Biochemist: The target is bacterial NIF3 1: MYKLNFFVPLEDKESVKEALFSIGVGRYEKYESCSFETLGAGQFKPIKDANPYIGKVNKLEKVQEYKVEMICSDELIKEAIKVLKESHPYEEVAYEVFKMEEF

The starting nanobody, numbered sequentially along its chain, is: QVQLQESGGGLVQAGGSLRLSCAASGSTAGIFQWGWYRQAPGKQRELVAVIIKDMIFYADSVKGRFTISRDNAKNTVYLQMDSLRPEDTAVYYCNAVEKGILLIRYWGQGTQVTVSS

Folding the sequences together gives this model.
């Protein structure tokens, strides 16, 4: 069992979540469409070799975004990452995958 | 830059239909997502429908009643709205997103849809 976390703009949160749910991410026991989300402030500064469509290299950007957390089965995690990248508006998607211990 | 212009809004009776159009101009080759969002007074802007590549998503509240479509040759996105309800009353915004390292999102100015009972 994996924990998949990703960061997504406010406007894209629901479509990215639905893309992942549609392949079975967020299923556990008798529940489906399981997620937790936290509204926060993300920031980043593009450096050299970035492709700046907005702003300039070395300009700090601050954006409102959600951190979304989902449980994902071992057999789905690779497809989940593919679907996340395909549905997400950023070319470089911020995401994390953690192996969950069972006790 | 991309500019978006909505049209087709208006007043309609409950149960009626409207078709919204969104004409895009400018450099549209980089757009990966087209969509419609709406905002009622005092509420947050919410997703109505989006096209991402060959994937289409609808808000639960409009599934089965609304249909999003795109005409690539005309650079136009449509929202066919059937079986309209008073709760569909809102300003409807066209949206386009360029996929990239930095997010580029374009909005139209909006078109009013009012559904009377």
């Amino acid at each position: 069992m994996y924990k998949l976390n990703f960061f997504v703009p406010l406007e894209d949160k629901e479509s990215v979540k639905e893309a992942l749910f549609s392949i079975g991410v967020g299923r556990y026991e008798k529940y489906e469409s399981c997620s937790f989300e936290t509204l926060g402030a993300g920031q980043f500064k593009p450096i050299k070799d970035a492709n700046p469509y907005i702003g300039k290299v070395n300009k700090l950007e601050k954006v409102q975004e959600y951190k979304v957390e989902m449980i994902c089965s071992d057999e789905l995690i690779k497809e989940a990452i593919k679907v996340l990248k395909e549905s997400h508006p950023y070319e470089e998607v911020a995401y994390e995958v953690f192996k969950m211990e069972e006790f | 830059q991309v500019q978006l212009q909505e049209s087709g809004g208006g007043l309609v009776q409950a149960g009626g239909s409207l078709r919204l159009s969104c004409a895009a101009s400018g450099s549209t080759a980089g757009i990966f997502q087209w969509g419609w969002y709406r905002q009622a007074p005092g509420k947050q802007r919410e997703l109505v429908a989006v096209i991402i590549k060959d994937m289409i998503f609808y808000a639960d509240s409009v599934k089965g009643r609304f249909t999003i479509s795109r005409d690539n040759a005309k650079n136009t996105v449509y929202l066919q709205m059937d079986s309209l309800r008073p709760e569909d009353t809102a300003v409807y915004y066209c949206n386009a997103v360029e996929k990239g390292i930095l997010l580029i999102r374009y909005w139209g100015q909006g078109t009013q849809v009012t559904v009377s009972s």

Structural biologist: Every structure and every verdict on binding here comes from prediction rather than measurement.

Biochemist: What does G100S do in the binder's CDR3?

Structural biologist: It performs on a par with the start in silico, so glycine stays. Glycine makes backbone hydrogen bonds with target P89 and E91. Serine keeps only the bond to E91, at no apparent cost.

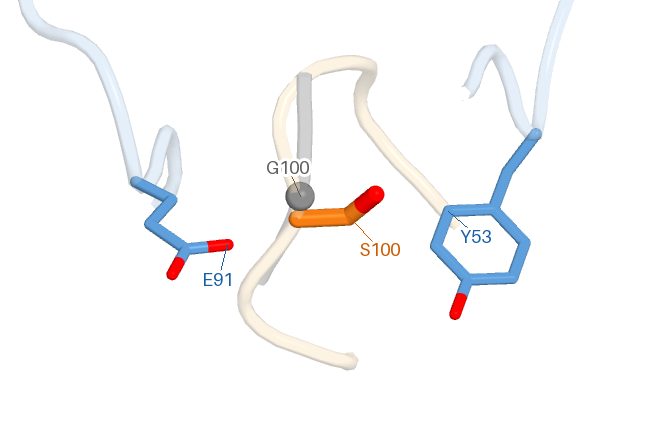
G100S near target Y53 and E91, with the old side chain gray, the new one orange and target residues blue. Dashes in these pictures mark polar contacts in a single prediction; the description keeps to bonds found in a majority of the models.

Biochemist: And F57V, in CDR2?

Structural biologist: This design outperforms the start in silico and becomes the reference. Phenylalanine lies against S15, E18 and A19 on a target helix, while valine keeps S15 and E18. Binder M55 picks up A19, and binder L47 and I52 reach target E14 and S87, respectively. The smaller side chain may let its neighbors settle closer.

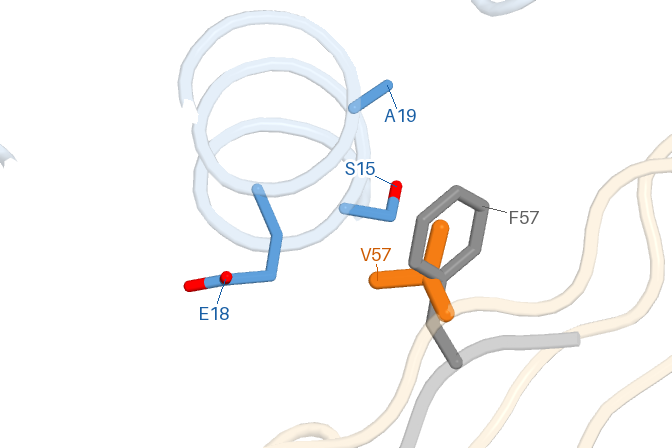
F57V beside target S15, E18 and A19.

Biochemist: What about Y58H, next door?

Structural biologist: It ties with the reference in silico and is dropped. Either ring only grazes target E18, so the interface has little to gain or lose.

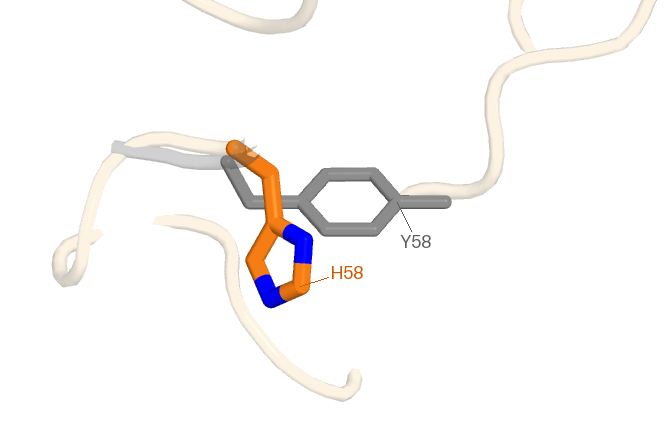
Y58H, with no target residue near enough to draw.

Biochemist: How does A29S/L102I fare?

Structural biologist: About level in silico, so neither mutation is kept. Position 29 in CDR1 has no lasting contact either way. In CDR3, leucine touches target F44, I54 and K56, whereas isoleucine touches F44 and E61, and binder K99 adds target P89. It looks like an even trade.

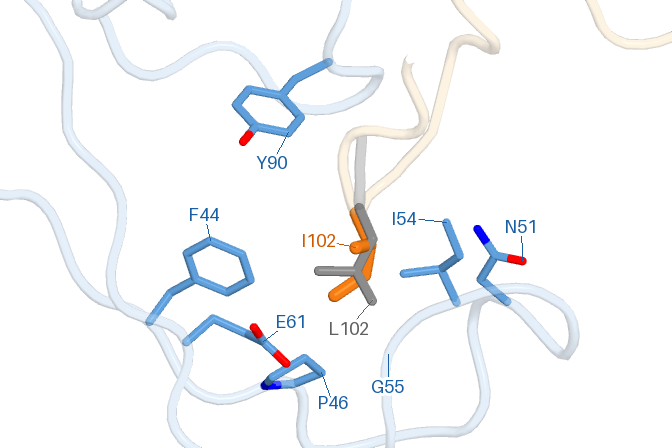
L102I among target residues including F44, I54 and E61.

Biochemist: What happens with I101F in CDR3?

Structural biologist: It matches the reference in silico, and isoleucine stays. The contacts move from target N51 and I54 to E91 and E92, so the ring finds different partners without a predicted advantage.

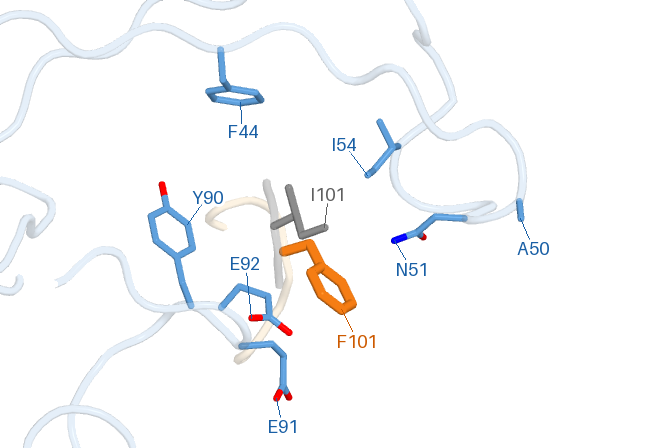
I101F with nearby target residues including N51, I54, E91 and E92.

Biochemist: And V97F, earlier in that loop?

Structural biologist: It underperforms badly in silico. Valine only brushes target P89, and with phenylalanine the binder cannot be placed reliably. There may be no room for a ring, but there are no new contacts to check that against.

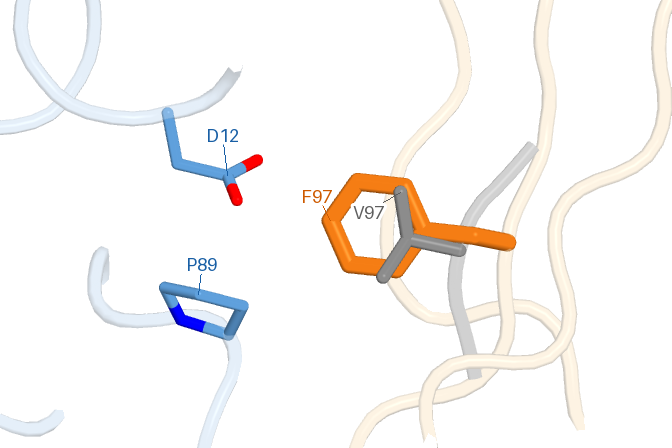
V97F near target D12 and P89.

Biochemist: What does V50M do in CDR2?

Structural biologist: This also underperforms by a wide margin in silico. Valine sits at the edge of contact with target S15, and the methionine design has no trustworthy binding arrangement. Crowding by the longer side chain is plausible but unproven.

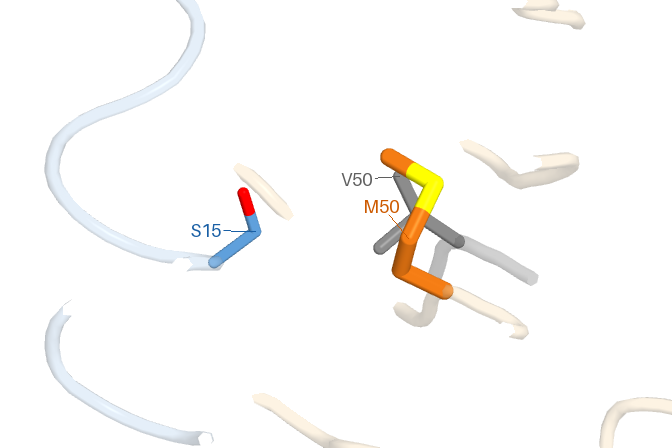
V50M beside target S15.

Biochemist: How about V57S/I101F?

Structural biologist: The pair heavily underperforms in silico. In the reference, binder V57 meets target S15 and E18, and binder I101 meets N51 and I54; after mutation, the docking is uncertain. Since I101F alone is neutral, suspicion falls on serine, which may offer the helix too little nonpolar surface, though a combined effect is possible.

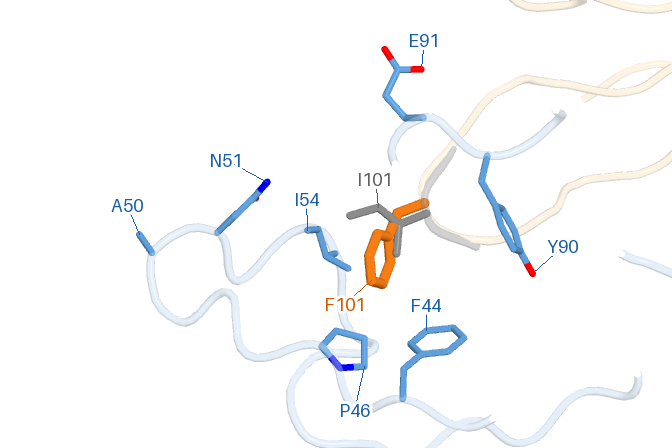
I101F from the paired design, with target residues including N51, I54 and Y90.

Biochemist: What comes of L103P in CDR3?

Structural biologist: It outperforms in silico and joins F57V in the reference. Leucine contacts target P9, P89 and Y90, and proline retains the latter two. Binder K99 shifts its packing from target Y90 to P89, while binder R105 regains a salt bridge to target E11. Proline restricts the backbone, which may hold the loop in a useful shape.

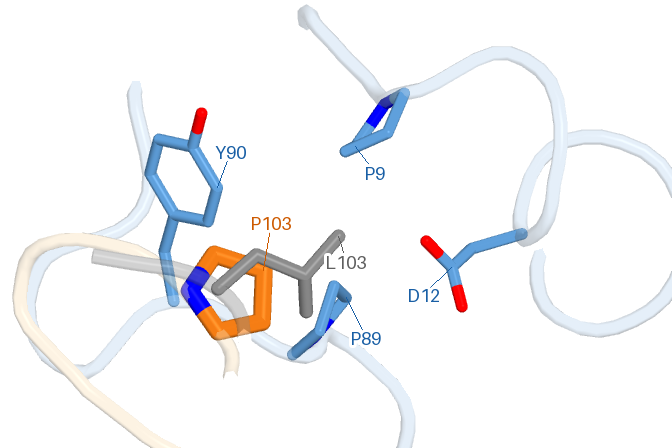
L103P near target P9, D12, P89 and Y90.

Biochemist: And V97G/R105S, both in CDR3?

Structural biologist: That design underperforms in silico. Glycine gives up valine's faint touch on target P89. Arginine forms salt bridges with target E11 and D12, while serine hardly reaches E11. Binder Y37 also loses its hydrogen bond to the E11 backbone, and binder K63 its salt bridge to target E18, although some contacts appear elsewhere. Losing positive charge beside an acidic patch is a likely cause, but the mutations are not separated.

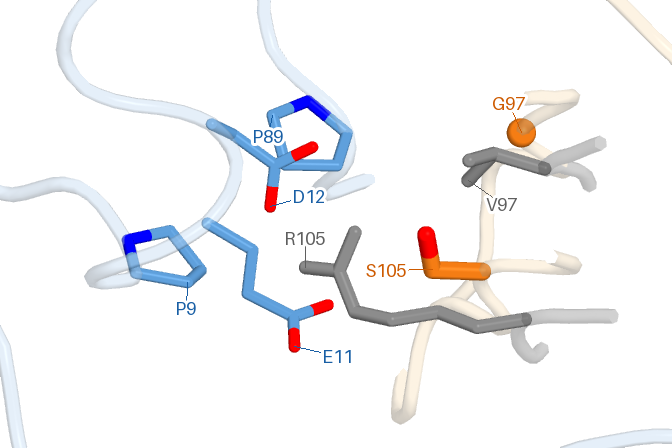
V97G/R105S with target P9, E11, D12 and P89.

Biochemist: What about F32L, in CDR1?

Structural biologist: In silico, it underperforms severely. Phenylalanine rests against target S87, H88 and P89, where a helix runs into a loop. Leucine holds no stable contact, and the salt bridge from binder R105 to target E11 disappears. Being hydrophobic seems insufficient here without the ring's reach and flat face.

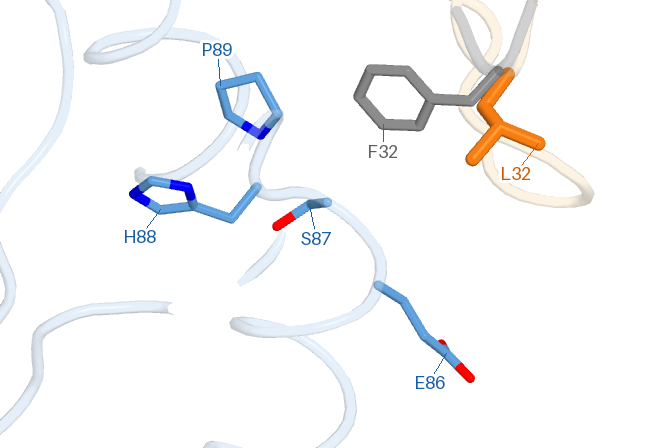
F32L beside target E86, S87, H88 and P89.

Biochemist: How does Q33K/L102P turn out?

Structural biologist: It outperforms the reference in silico, and both mutations carry forward. In CDR1, glutamine only skims target D12, S15 and S87, whereas lysine makes a salt bridge with D12 and a hydrogen bond to S15. In CDR3, proline exchanges leucine's contacts with target F44 and E61 for I54. Binder V50 and I101 gain target S15 and Y90, respectively, although binder G100 loses its bond to target E91 and binder D60 approaches the like-charged target E18. Charge pairing and a stiffer loop could both help; neither can be credited alone.

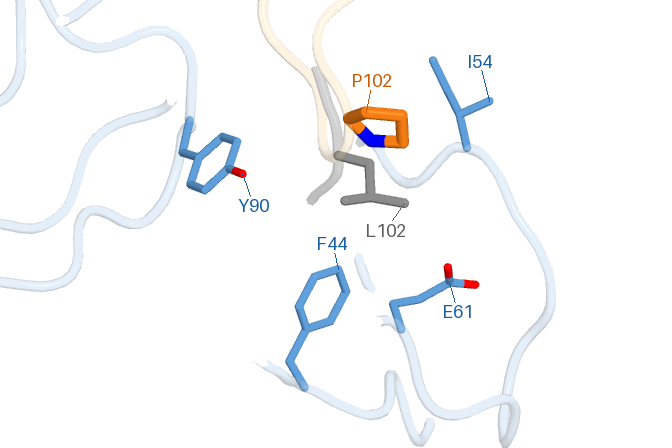
L102P with target F44, I54, E61 and Y90.

Biochemist: And F32Y/R105E?

Structural biologist: This pair underperforms in silico. Tyrosine preserves the ring's contacts with target S87, H88 and P89 and adds a hydrogen bond to the S87 backbone. Glutamate replaces arginine's salt bridges to target E11 and D12 with a negative charge near D12. Repulsion is the likelier explanation, though tyrosine's own effect is unknown.

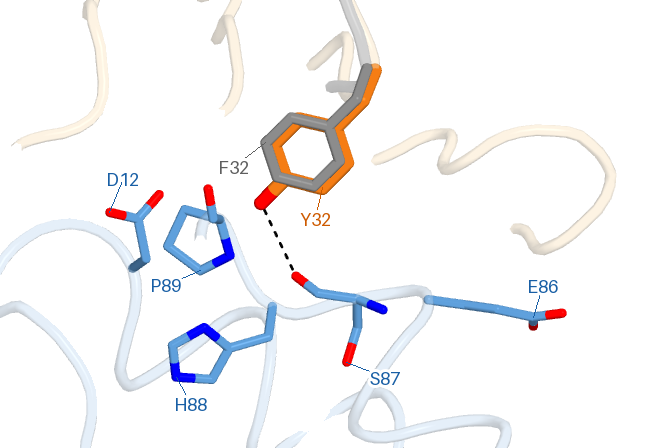
F32Y near target residues including S87, H88 and P89.

Biochemist: What does K99W/I101G do to CDR3?

Structural biologist: It underperforms sharply in silico. Lysine hydrogen-bonds to the backbone of target K85 and H88. Tryptophan still lies against P89 and E91, but bonds to the Y90 backbone instead. In this reference, isoleucine contacts target F44, Y53 and Y90 and makes backbone bonds with P52 and I54, while glycine scarcely meets Y90 and E91. Either loss could matter.

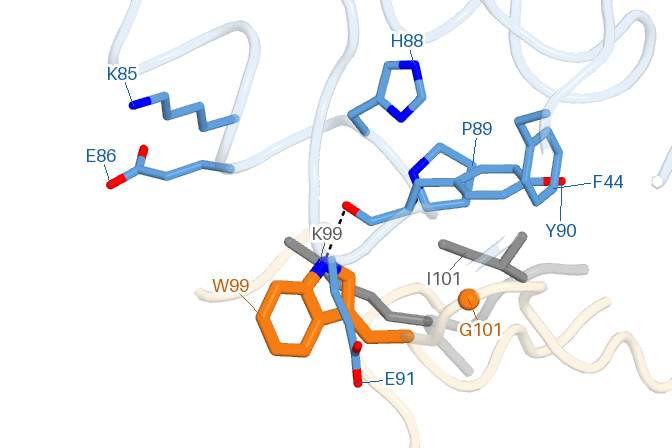
K99W/I101G among target residues including F44, K85, H88 and Y90.

Biochemist: What about F32M?

Structural biologist: Methionine underperforms phenylalanine in silico. It keeps target S87 and P89 but loses H88, and binder V50 leaves target S15. A flexible chain seems to replace only part of the ring's surface.

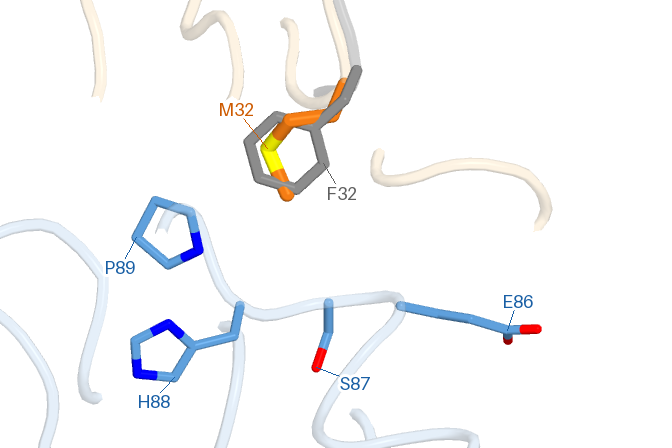
F32M beside target E86, S87, H88 and P89.

Biochemist: And G100L?

Structural biologist: The design underperforms in silico, and the contacts do not explain why. The backbone bond to target P89 survives, and binder K99 gains target Y90. Since serine is tolerated in the starting design, leucine's bulk may strain the loop.

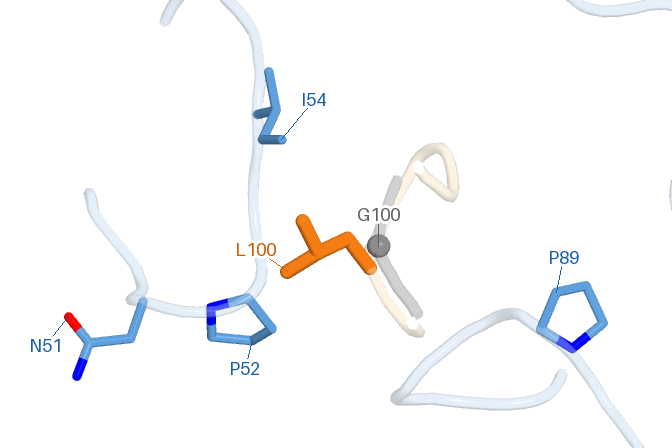
G100L near target N51, P52, I54 and P89.

Biochemist: How does T28I/I101F compare?

Structural biologist: It draws level in silico, leaving the reference unchanged. Neither residue at CDR1 position 28 engages the target consistently. Phenylalanine at 101 keeps target F44 and Y90 but loses Y53 and the backbone bonds to P52 and I54. Binder D60 no longer sits close to target E18, which might compensate.

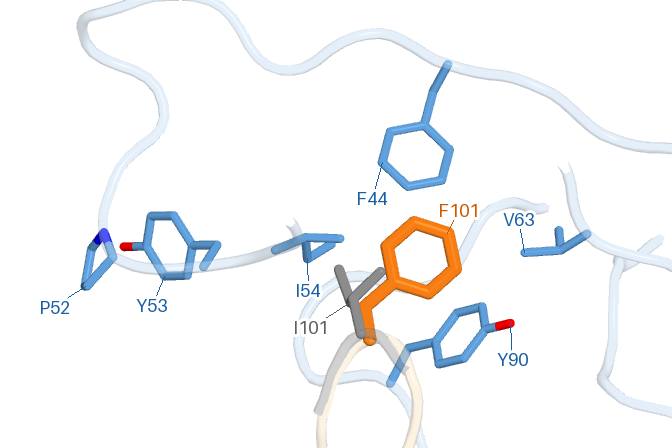
I101F with target residues including F44, P52, Y53, I54 and Y90.

Biochemist: Which design is best overall?

Structural biologist: Q33K/F57V/L102P/L103P, which far outperforms the start in silico and has a confidently predicted interface: QVQLQESGGGLVQAGGSLRLSCAASGSTAGIFKWGWYRQAPGKQRELVAVIIKDMIVYADSVKGRFTISRDNAKNTVYLQMDSLRPEDTAVYYCNAVEKGIPPIRYWGQGTQVTVSS

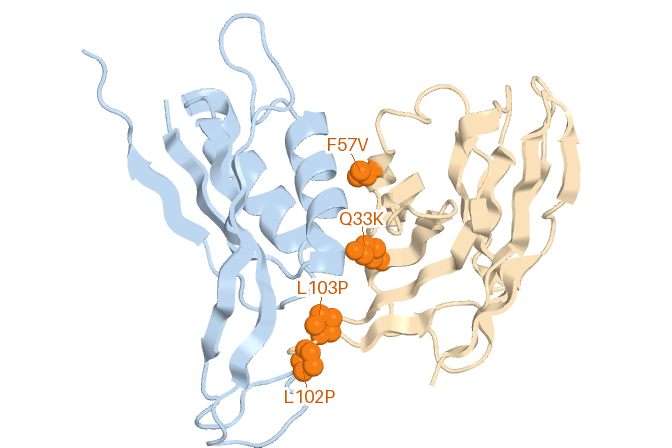
The final complex, with the target pale blue, the binder pale orange and side chains differing from the start as orange spheres.

Biochemist: So what does this target want from a binder?

Structural biologist: The predictions favor positive charges facing target E11 and D12, supplied by binder K33 and R105, and phenylalanine at binder position 32 against target S87, H88 and P89. In CDR3, they favor K99 reaching the target backbone at K85 and H88, a small residue at 100, and a hydrophobic one at 101 against target F44 and Y90. Proline suits 103, while proline at 102 is supported only together with K33.

Compact valines suit binder positions 50 and 57, along the target helix bearing S15 and E18. The predictions argue against bulk at 50, 97 or 100 and against removing the ring at 32. Less certainly, because the mutations come in pairs, they also disfavor serine at 57, tryptophan at 99 with glycine at 101, and losing the positive charge at 105.